Student: The site on this target includes a histidine set in a loop, next to a proline and just ahead of a short helix. The protein is annotated as a calcium/calmodulin-dependent protein kinase II association-domain protein from the Terrabacteria group.

Its sequence is: MEGEAELWNFLERHLRSIYEGDWATYEATTHEELSLYEWFVTPHRLDGLPFHRFMVEKNWATRGRAYRLDLLEKRLQRYGDVAIFSYTLLLTVEEEAGLRHRAVNESRVAVRFPEGWKVVHVHKSPAG

The starting design, a 74-residue minibinder, is: SLTSDEGFLYFAKTVLKRVQDPKKIPVFIDEQIEGVFKLLRDGIKNDVEDPEIKAEAKASLEEIERIVEEYRAQ

In silico complex, binder last:
Amino acid sequence: MEGEAELWNFLERHLRSIYEGDWATYEATTHEELSLYEWFVTPHRLDGLPFHRFMVEKNWATRGRAYRLDLLEKRLQRYGDVAIFSYTLLLTVEEEAGLRHRAVNESRVAVRFPEGWKVVHVHKSPAG
Amino acid sequence: SLTSDEGFLYFAKTVLKRVQDPKKIPVFIDEQIEGVFKLLRDGIKNDVEDPEIKAEAKASLEEIERIVEEYRAQ
Repeated sequence: MEGEAELWNFLERHLRSIYEGDWATYEATTHEELSLYEWFVTPHRLDGLPFHRFMVEKNWATRGRAYRLDLLEKRLQRYGDVAIFSYTLLLTVEEEAGLRHRAVNESRVAVRFPEGWKVVHVHKSPAG
Repeated sequence: SLTSDEGFLYFAKTVLKRVQDPKKIPVFIDEQIEGVFKLLRDGIKNDVEDPEIKAEAKASLEEIERIVEEYRAQ
């Protein structure tokens, strides 16, 4: 049975896949029926993965630039095969003009399937 | 499974369907829809590579803009 540290390692692998443009890892750690609220992309809920490949490969990715993820105020609530991750994500990216910082409050819900854990729901909101 | 370009067009078409539904274009999301316009414009300009998909996405964006402009003129 996976412990809390292993679950946080899963989440970090999932998150790094986004910013590294690693579609294979993102797809493997995400359920095909994912639901997403991401206010800075669209006001509406996105269901499924058809759009996510574009976002991972083209928009969210750092495209080889050095970056750092920091998760603040982390909380894991586990209910059997369901895990709820809550945190403030701090993203720092090295750009030509210097370091750029962004903060996002996120919650992600993951479920354990026979093939492993997968994220099934994401909600993002402003952190400042 | 869709390519990145095909996924972008899928999103543009999804937005078009939403603005064509009067229950999904409420006046209180005007600032948020501008973020959608920016994403679509930037994606067409910088990221979509297939010229046929780019043209179709641009046509979809033009129709989205027209519908939203008509809604705002009410």

Tutor: Every structure and binding change here comes from computer prediction, with nothing measured in the lab. Each variant is built on the reference, the best design so far, and compared with it.

Student: Would S4→A + I44→V + E49→K in the binder help or hurt the interaction with the target?

Tutor: Hurt, the prediction says. Alanine 4, in the first helix, touches target R53 and F54 but cannot make serine's hydrogen bond to target E57. Binder position 44 has no steady contact either way. The loop mutation E49→K replaces a salt bridge partner of target K58 with a like charge, which may be unfavorable, though the effects cannot be separated. The starting design remains the reference.

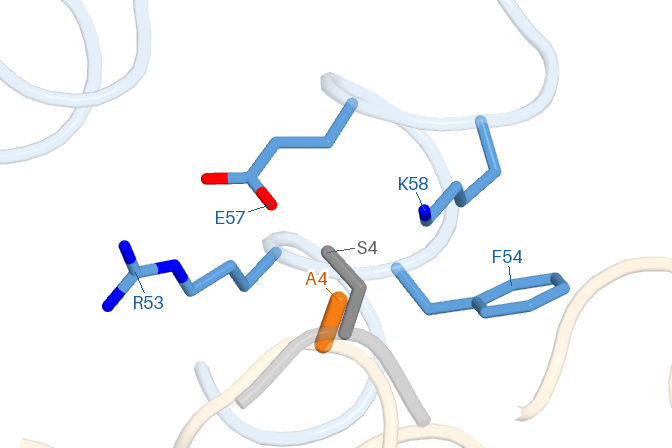
S4→A near target R53, F54, E57 and K58, with the old side chain gray, the new one orange and target residues blue. Throughout, dashed lines are the polar contacts of just the one model drawn; the text counts only contacts that most of the models share.

Student: Gain, loss or no change from T3→E + F8→R + R18→S + Q32→I?

Tutor: A predicted loss, so none is kept. E3 forms a salt bridge with target R53, R8 still meets target F54, and S18 hydrogen-bonds to target T42 and H44. But I32 moves from target P43 to F40, the whole binder shifts, and its L2, S4 and F11 lose contacts. New polar bonds need not add up to a better fit.

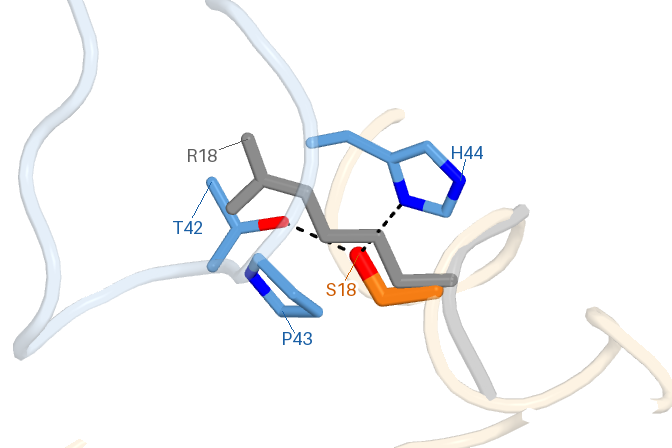
R18→S near target T42, P43 and H44, with the old binder laid onto the new pose.

Student: How would R18→Q change the binder's engagement with the target?

Tutor: It is predicted to strengthen engagement, and becomes the reference. In the first helix, arginine lies against target H44 and hydrogen-bonds to the backbone of target R45. Glutamine keeps the H44 contact but bonds to target T42, while the backbone of binder K24 gains a bond to H44. The shorter, neutral side chain seems to suit this loop, even though binder F11, V36 and L39 each lose a contact.

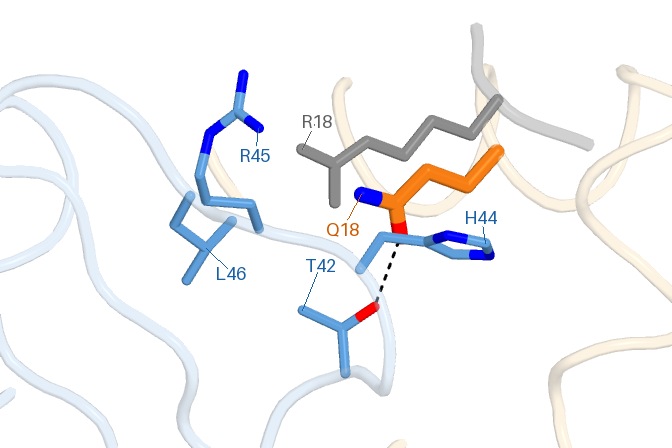
R18→Q beside target T42, H44, R45 and L46.

Student: Is S4→A + G7→A + Y10→E + V27→L expected to be affinity-enhancing or affinity-reducing?

Tutor: Expected to be strongly reducing, so the reference stands. A4 moves from target R53 to E57 and K58, A7 reaches target P50, and L27 keeps valine's contacts with target P43 and H44. Y10→E puts a charge where an aromatic ring covers the nonpolar P50. That is a plausible cost, but it is not isolated.

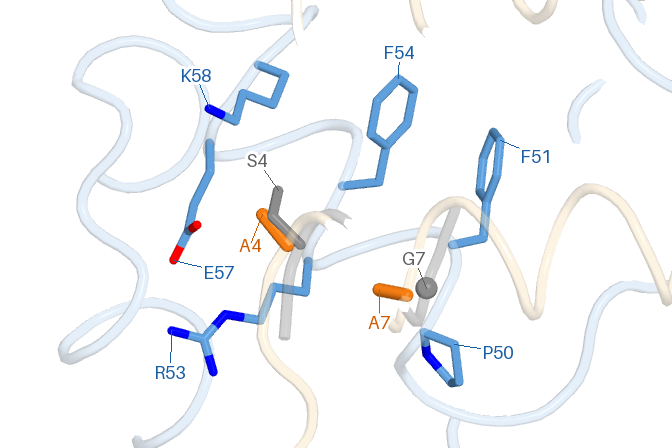
S4→A and G7→A with target P50, F51, R53, F54, E57 and K58.

Student: Would F8→L + V36→A + D47→L help or hurt?

Tutor: Neither, really, by prediction, so they are not adopted. L8 keeps the contact with target F54, and A36 touches target V41, which valine only grazes. In the second helix, L47 still meets F54 but loses aspartate's contact with target K58 and its salt bridge to target R63. Binder L2 and S4 gain contacts, so gains and losses may be cancelling.

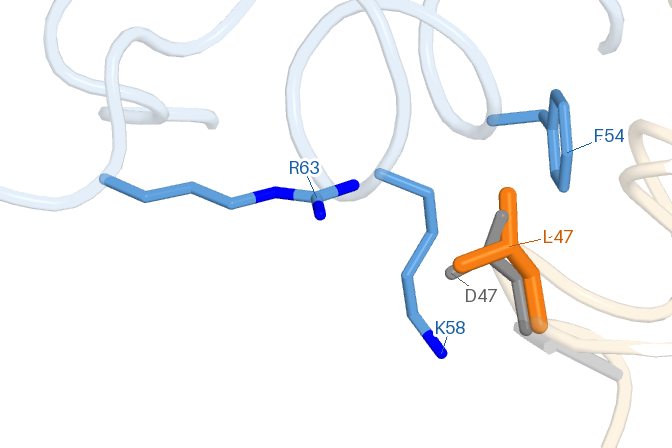
D47→L near target F54, K58 and R63.

Student: Gain, loss or no change from D47→L alone?

Tutor: A large predicted loss, and aspartate stays. Leucine touches target F54 and its backbone bonds to target K58, but the R63 salt bridge is gone, and a new one from binder D5 to K58 does not rescue it. An acid probably suits these two basic neighbors. The previous variant tolerates this mutation, so its other mutations may compensate, though the contacts do not show how.

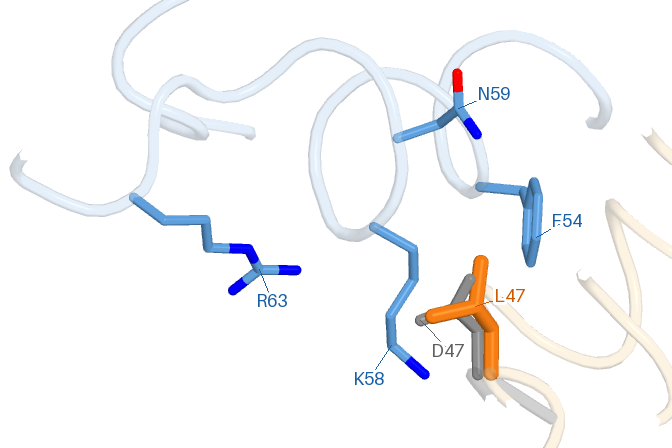
D47→L with target F54, K58, N59 and R63.

Student: How would S4→T + Q32→L + V36→I change engagement?

Tutor: It greatly weakens predicted engagement and is dropped. The binder cannot be placed reliably, so there are no new contacts to read. In the reference, S4 touches target R53, V36 skims target F40 and V41, and Q32 touches target P43 while hydrogen-bonding to the backbone of target W39. Leucine's side chain cannot make that bond, but any of the three could be responsible.

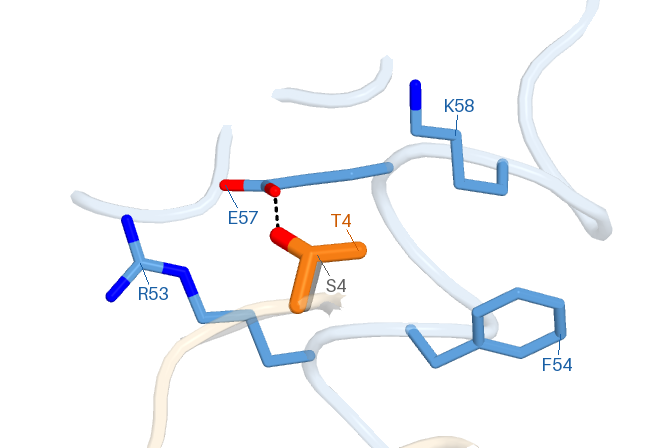
S4→T with target R53, F54, E57 and K58.

Student: Is L2→F + F8→L + V27→L + G35→N expected to enhance or reduce affinity?

Tutor: Expected to enhance it, and all four enter the reference. Near the binder's N-terminus, L2 touches just target P50, whereas F2 spreads over target W23, L49, P50 and R53, and its backbone bonds to R53. In the second helix, N35 rests against target F40 and hydrogen-bonds to its backbone, where glycine offers almost nothing. L8 and L27 keep their predecessors' partners. Binder Y10 also gains a bond to the backbone of target D47, while binder E49 loses its salt bridge. The credit belongs to the group.

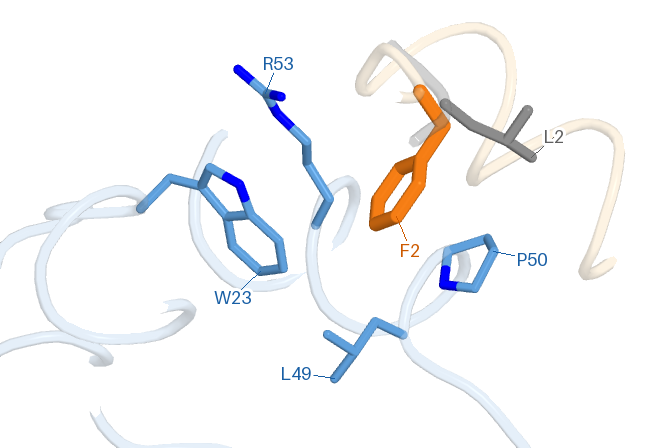
L2→F among target W23, L49, P50 and R53.

Student: Would Q18→T + K24→Y + N35→F + V36→I help or hurt?

Tutor: Hurt badly, in the prediction, so the reference holds. T18 loses the bond to target T42 and only brushes target H44. Y24 touches H44 without the backbone bond. F35 lies against target F40 and V41 but cannot bond to the F40 backbone, and I36 makes only faint contact. Nonpolar bulk seems a poor substitute for hydrogen bonds along this loop.

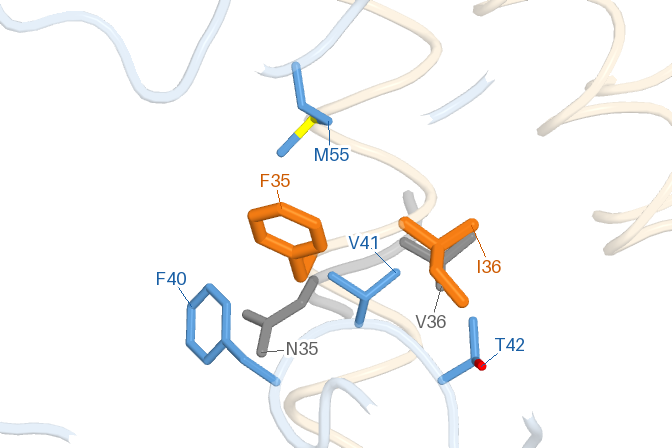
N35→F and V36→I near target F40, V41, T42 and M55.

Student: Gain, loss or no change from S4→A + I29→T + V36→A?

Tutor: A predicted gain, giving a new reference. A4 keeps target E57 and K58 but leaves R53, position 29 has no steady contact before or after, and A36 draws back from target V41. Binder Q32 regains target P43. Smaller side chains might let the helices settle, but the contacts explain little. S4→A also appears in two losing variants, so it cannot be credited alone.

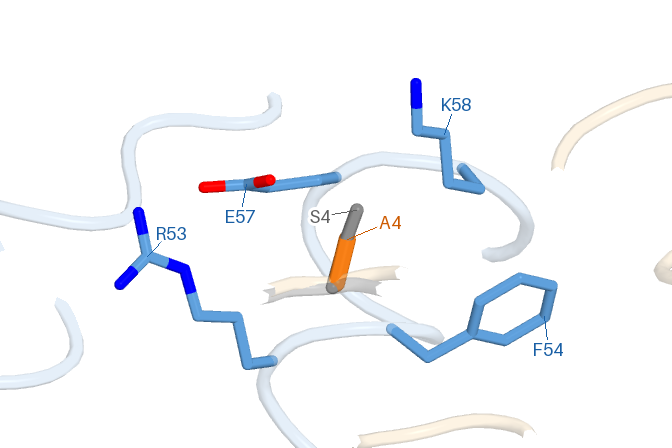
S4→A beside target R53, F54, E57 and K58.

Student: How would K24→E change engagement?

Tutor: It weakens predicted engagement, so lysine stays. Both residues, in the loop between the binder's helices, touch target H44 and bond to it through their backbone. The charge reversal may matter, but the contacts do not reveal why.

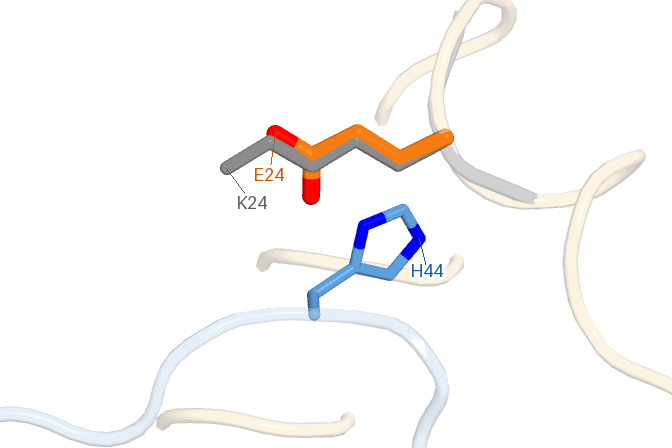
K24→E next to target H44.

Student: Is F2→L + Y10→A + A36→V expected to enhance or reduce affinity?

Tutor: Expected to reduce it, and it is set aside. L2 keeps target P50 and the backbone bond to target R53, even adding contacts with L49 and R53, and V36 sits closer to target V41. A10 still touches P50 but loses tyrosine's bond to the backbone of target D47. Binder A4 and Q32 also lose contacts. The missing tyrosine is a reasonable suspect, though unproven.

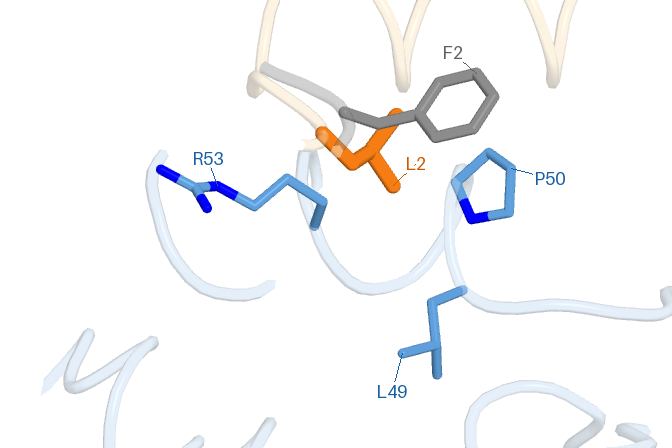
F2→L near target L49, P50 and R53.

Student: Would N35→L help or hurt?

Tutor: Hurt, as modelled, so asparagine stays. Leucine is similar in size and still touches target F40, but has no amide to bond with its backbone. Binder L27 and Q32 also lose contacts with the same target loop. This single mutation suggests that the hydrogen bond matters, even beside an aromatic residue.

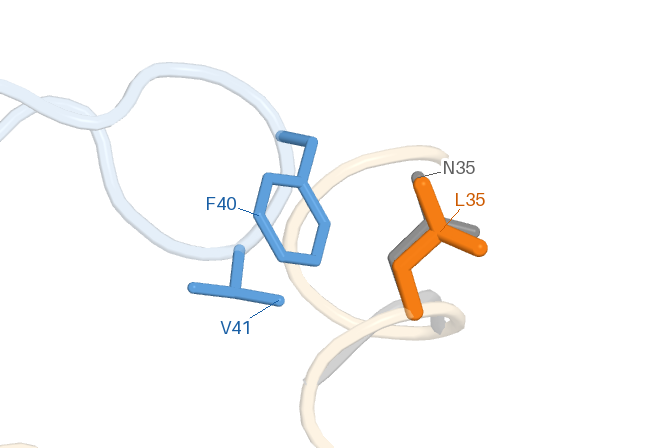
N35→L beside target F40 and V41.

Student: Gain, loss or no change from Q18→R?

Tutor: A predicted loss, and glutamine is retained. Arginine returns to the backbone of target R45, while the bond to target T42 and the one from binder K24 to target H44 both vanish. This mirrors the earlier swap, so the preference holds in two backgrounds.

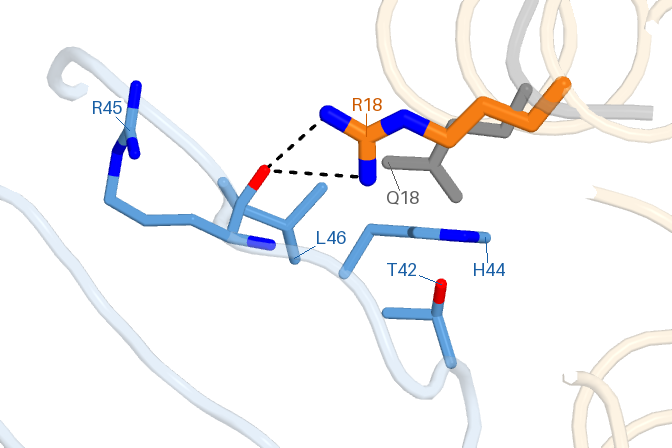
Q18→R with target T42, H44, R45 and L46.

Student: How would Y10→F + L27→F + A36→D change engagement?

Tutor: It weakens modelled engagement, leaving the reference in place. F10 still covers target P50 but lacks the hydroxyl for bonding to the backbone of target D47. F27 meets target P43 and H44 just as leucine does, and D36 puts a charge against the nonpolar target V41. Binder F11 and Q32 each lose a contact too. Either the missing hydroxyl or the new charge could contribute.

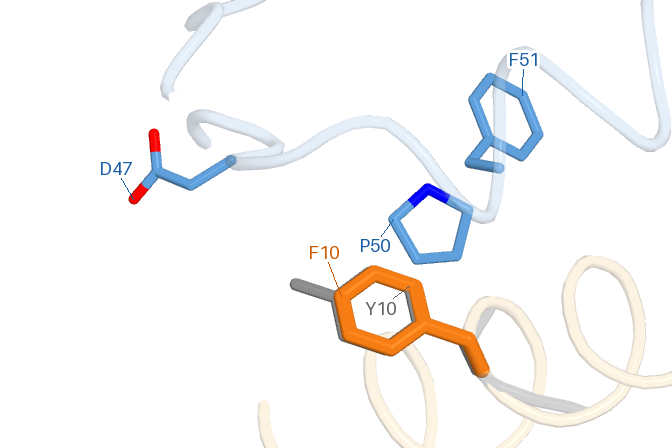
Y10→F near target D47, P50 and F51.

Student: Is F11→Q + Q18→E + N35→Q + L39→F expected to enhance or reduce affinity?

Tutor: Expected to reduce it sharply, so none carries forward. F39 reaches target F40, V41, F51, F54 and M55, where leucine meets only M55. However, Q11 brings a polar group to target V41 and F51 and loses L46, E18 bonds to target H44 instead of T42, and Q35 trades the F40 bond for contact with target W39. Binder Y10 and K24 lose their bonds as well. The extra packing apparently cannot offset all this.

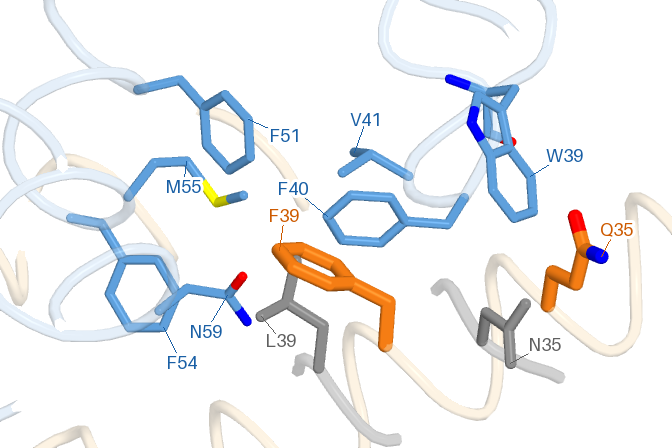
L39→F and N35→Q among target W39, F40, V41, F51, F54, M55 and N59.

Student: Which design comes out best?

Tutor: The one carrying L2→F + S4→A + F8→L + R18→Q + V27→L + I29→T + G35→N + V36→A. It is predicted to bind far better than the start, with a confidently modelled interface.

Its sequence is: SFTADEGLLYFAKTVLKQVQDPKKIPLFTDEQIENAFKLLRDGIKNDVEDPEIKAEAKASLEEIERIVEEYRAQ

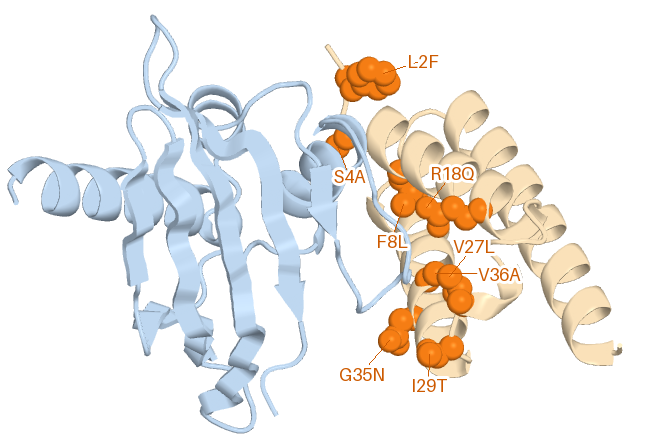
The final complex, with the target pale blue, the binder pale orange and side chains that differ from the start as orange spheres.

Student: So what does this target want from a binder?

Tutor: The predictions favor nonpolar packing framed by well-placed polar groups. Single mutations give the clearest evidence: glutamine at binder position 18 for target T42 and H44, asparagine at 35 for the F40 backbone, aspartate at 47 for R63, and lysine rather than glutamate at 24.

Less directly, they favor binder F2, L8, F11 and L39 against the nonpolar surface of target V41, L46, P50, F51, F54 and M55, with binder L27 and F28 over target P43 and H44. Binder Y10 and Q32 bond to the backbones of target D47 and W39, and small side chains suffice at 4 and 36.

They generally disfavor replacing those polar anchors with hydrophobic residues and, more tentatively, putting charged or polar groups against the nonpolar surface. Added contacts alone are no guarantee of better predicted binding.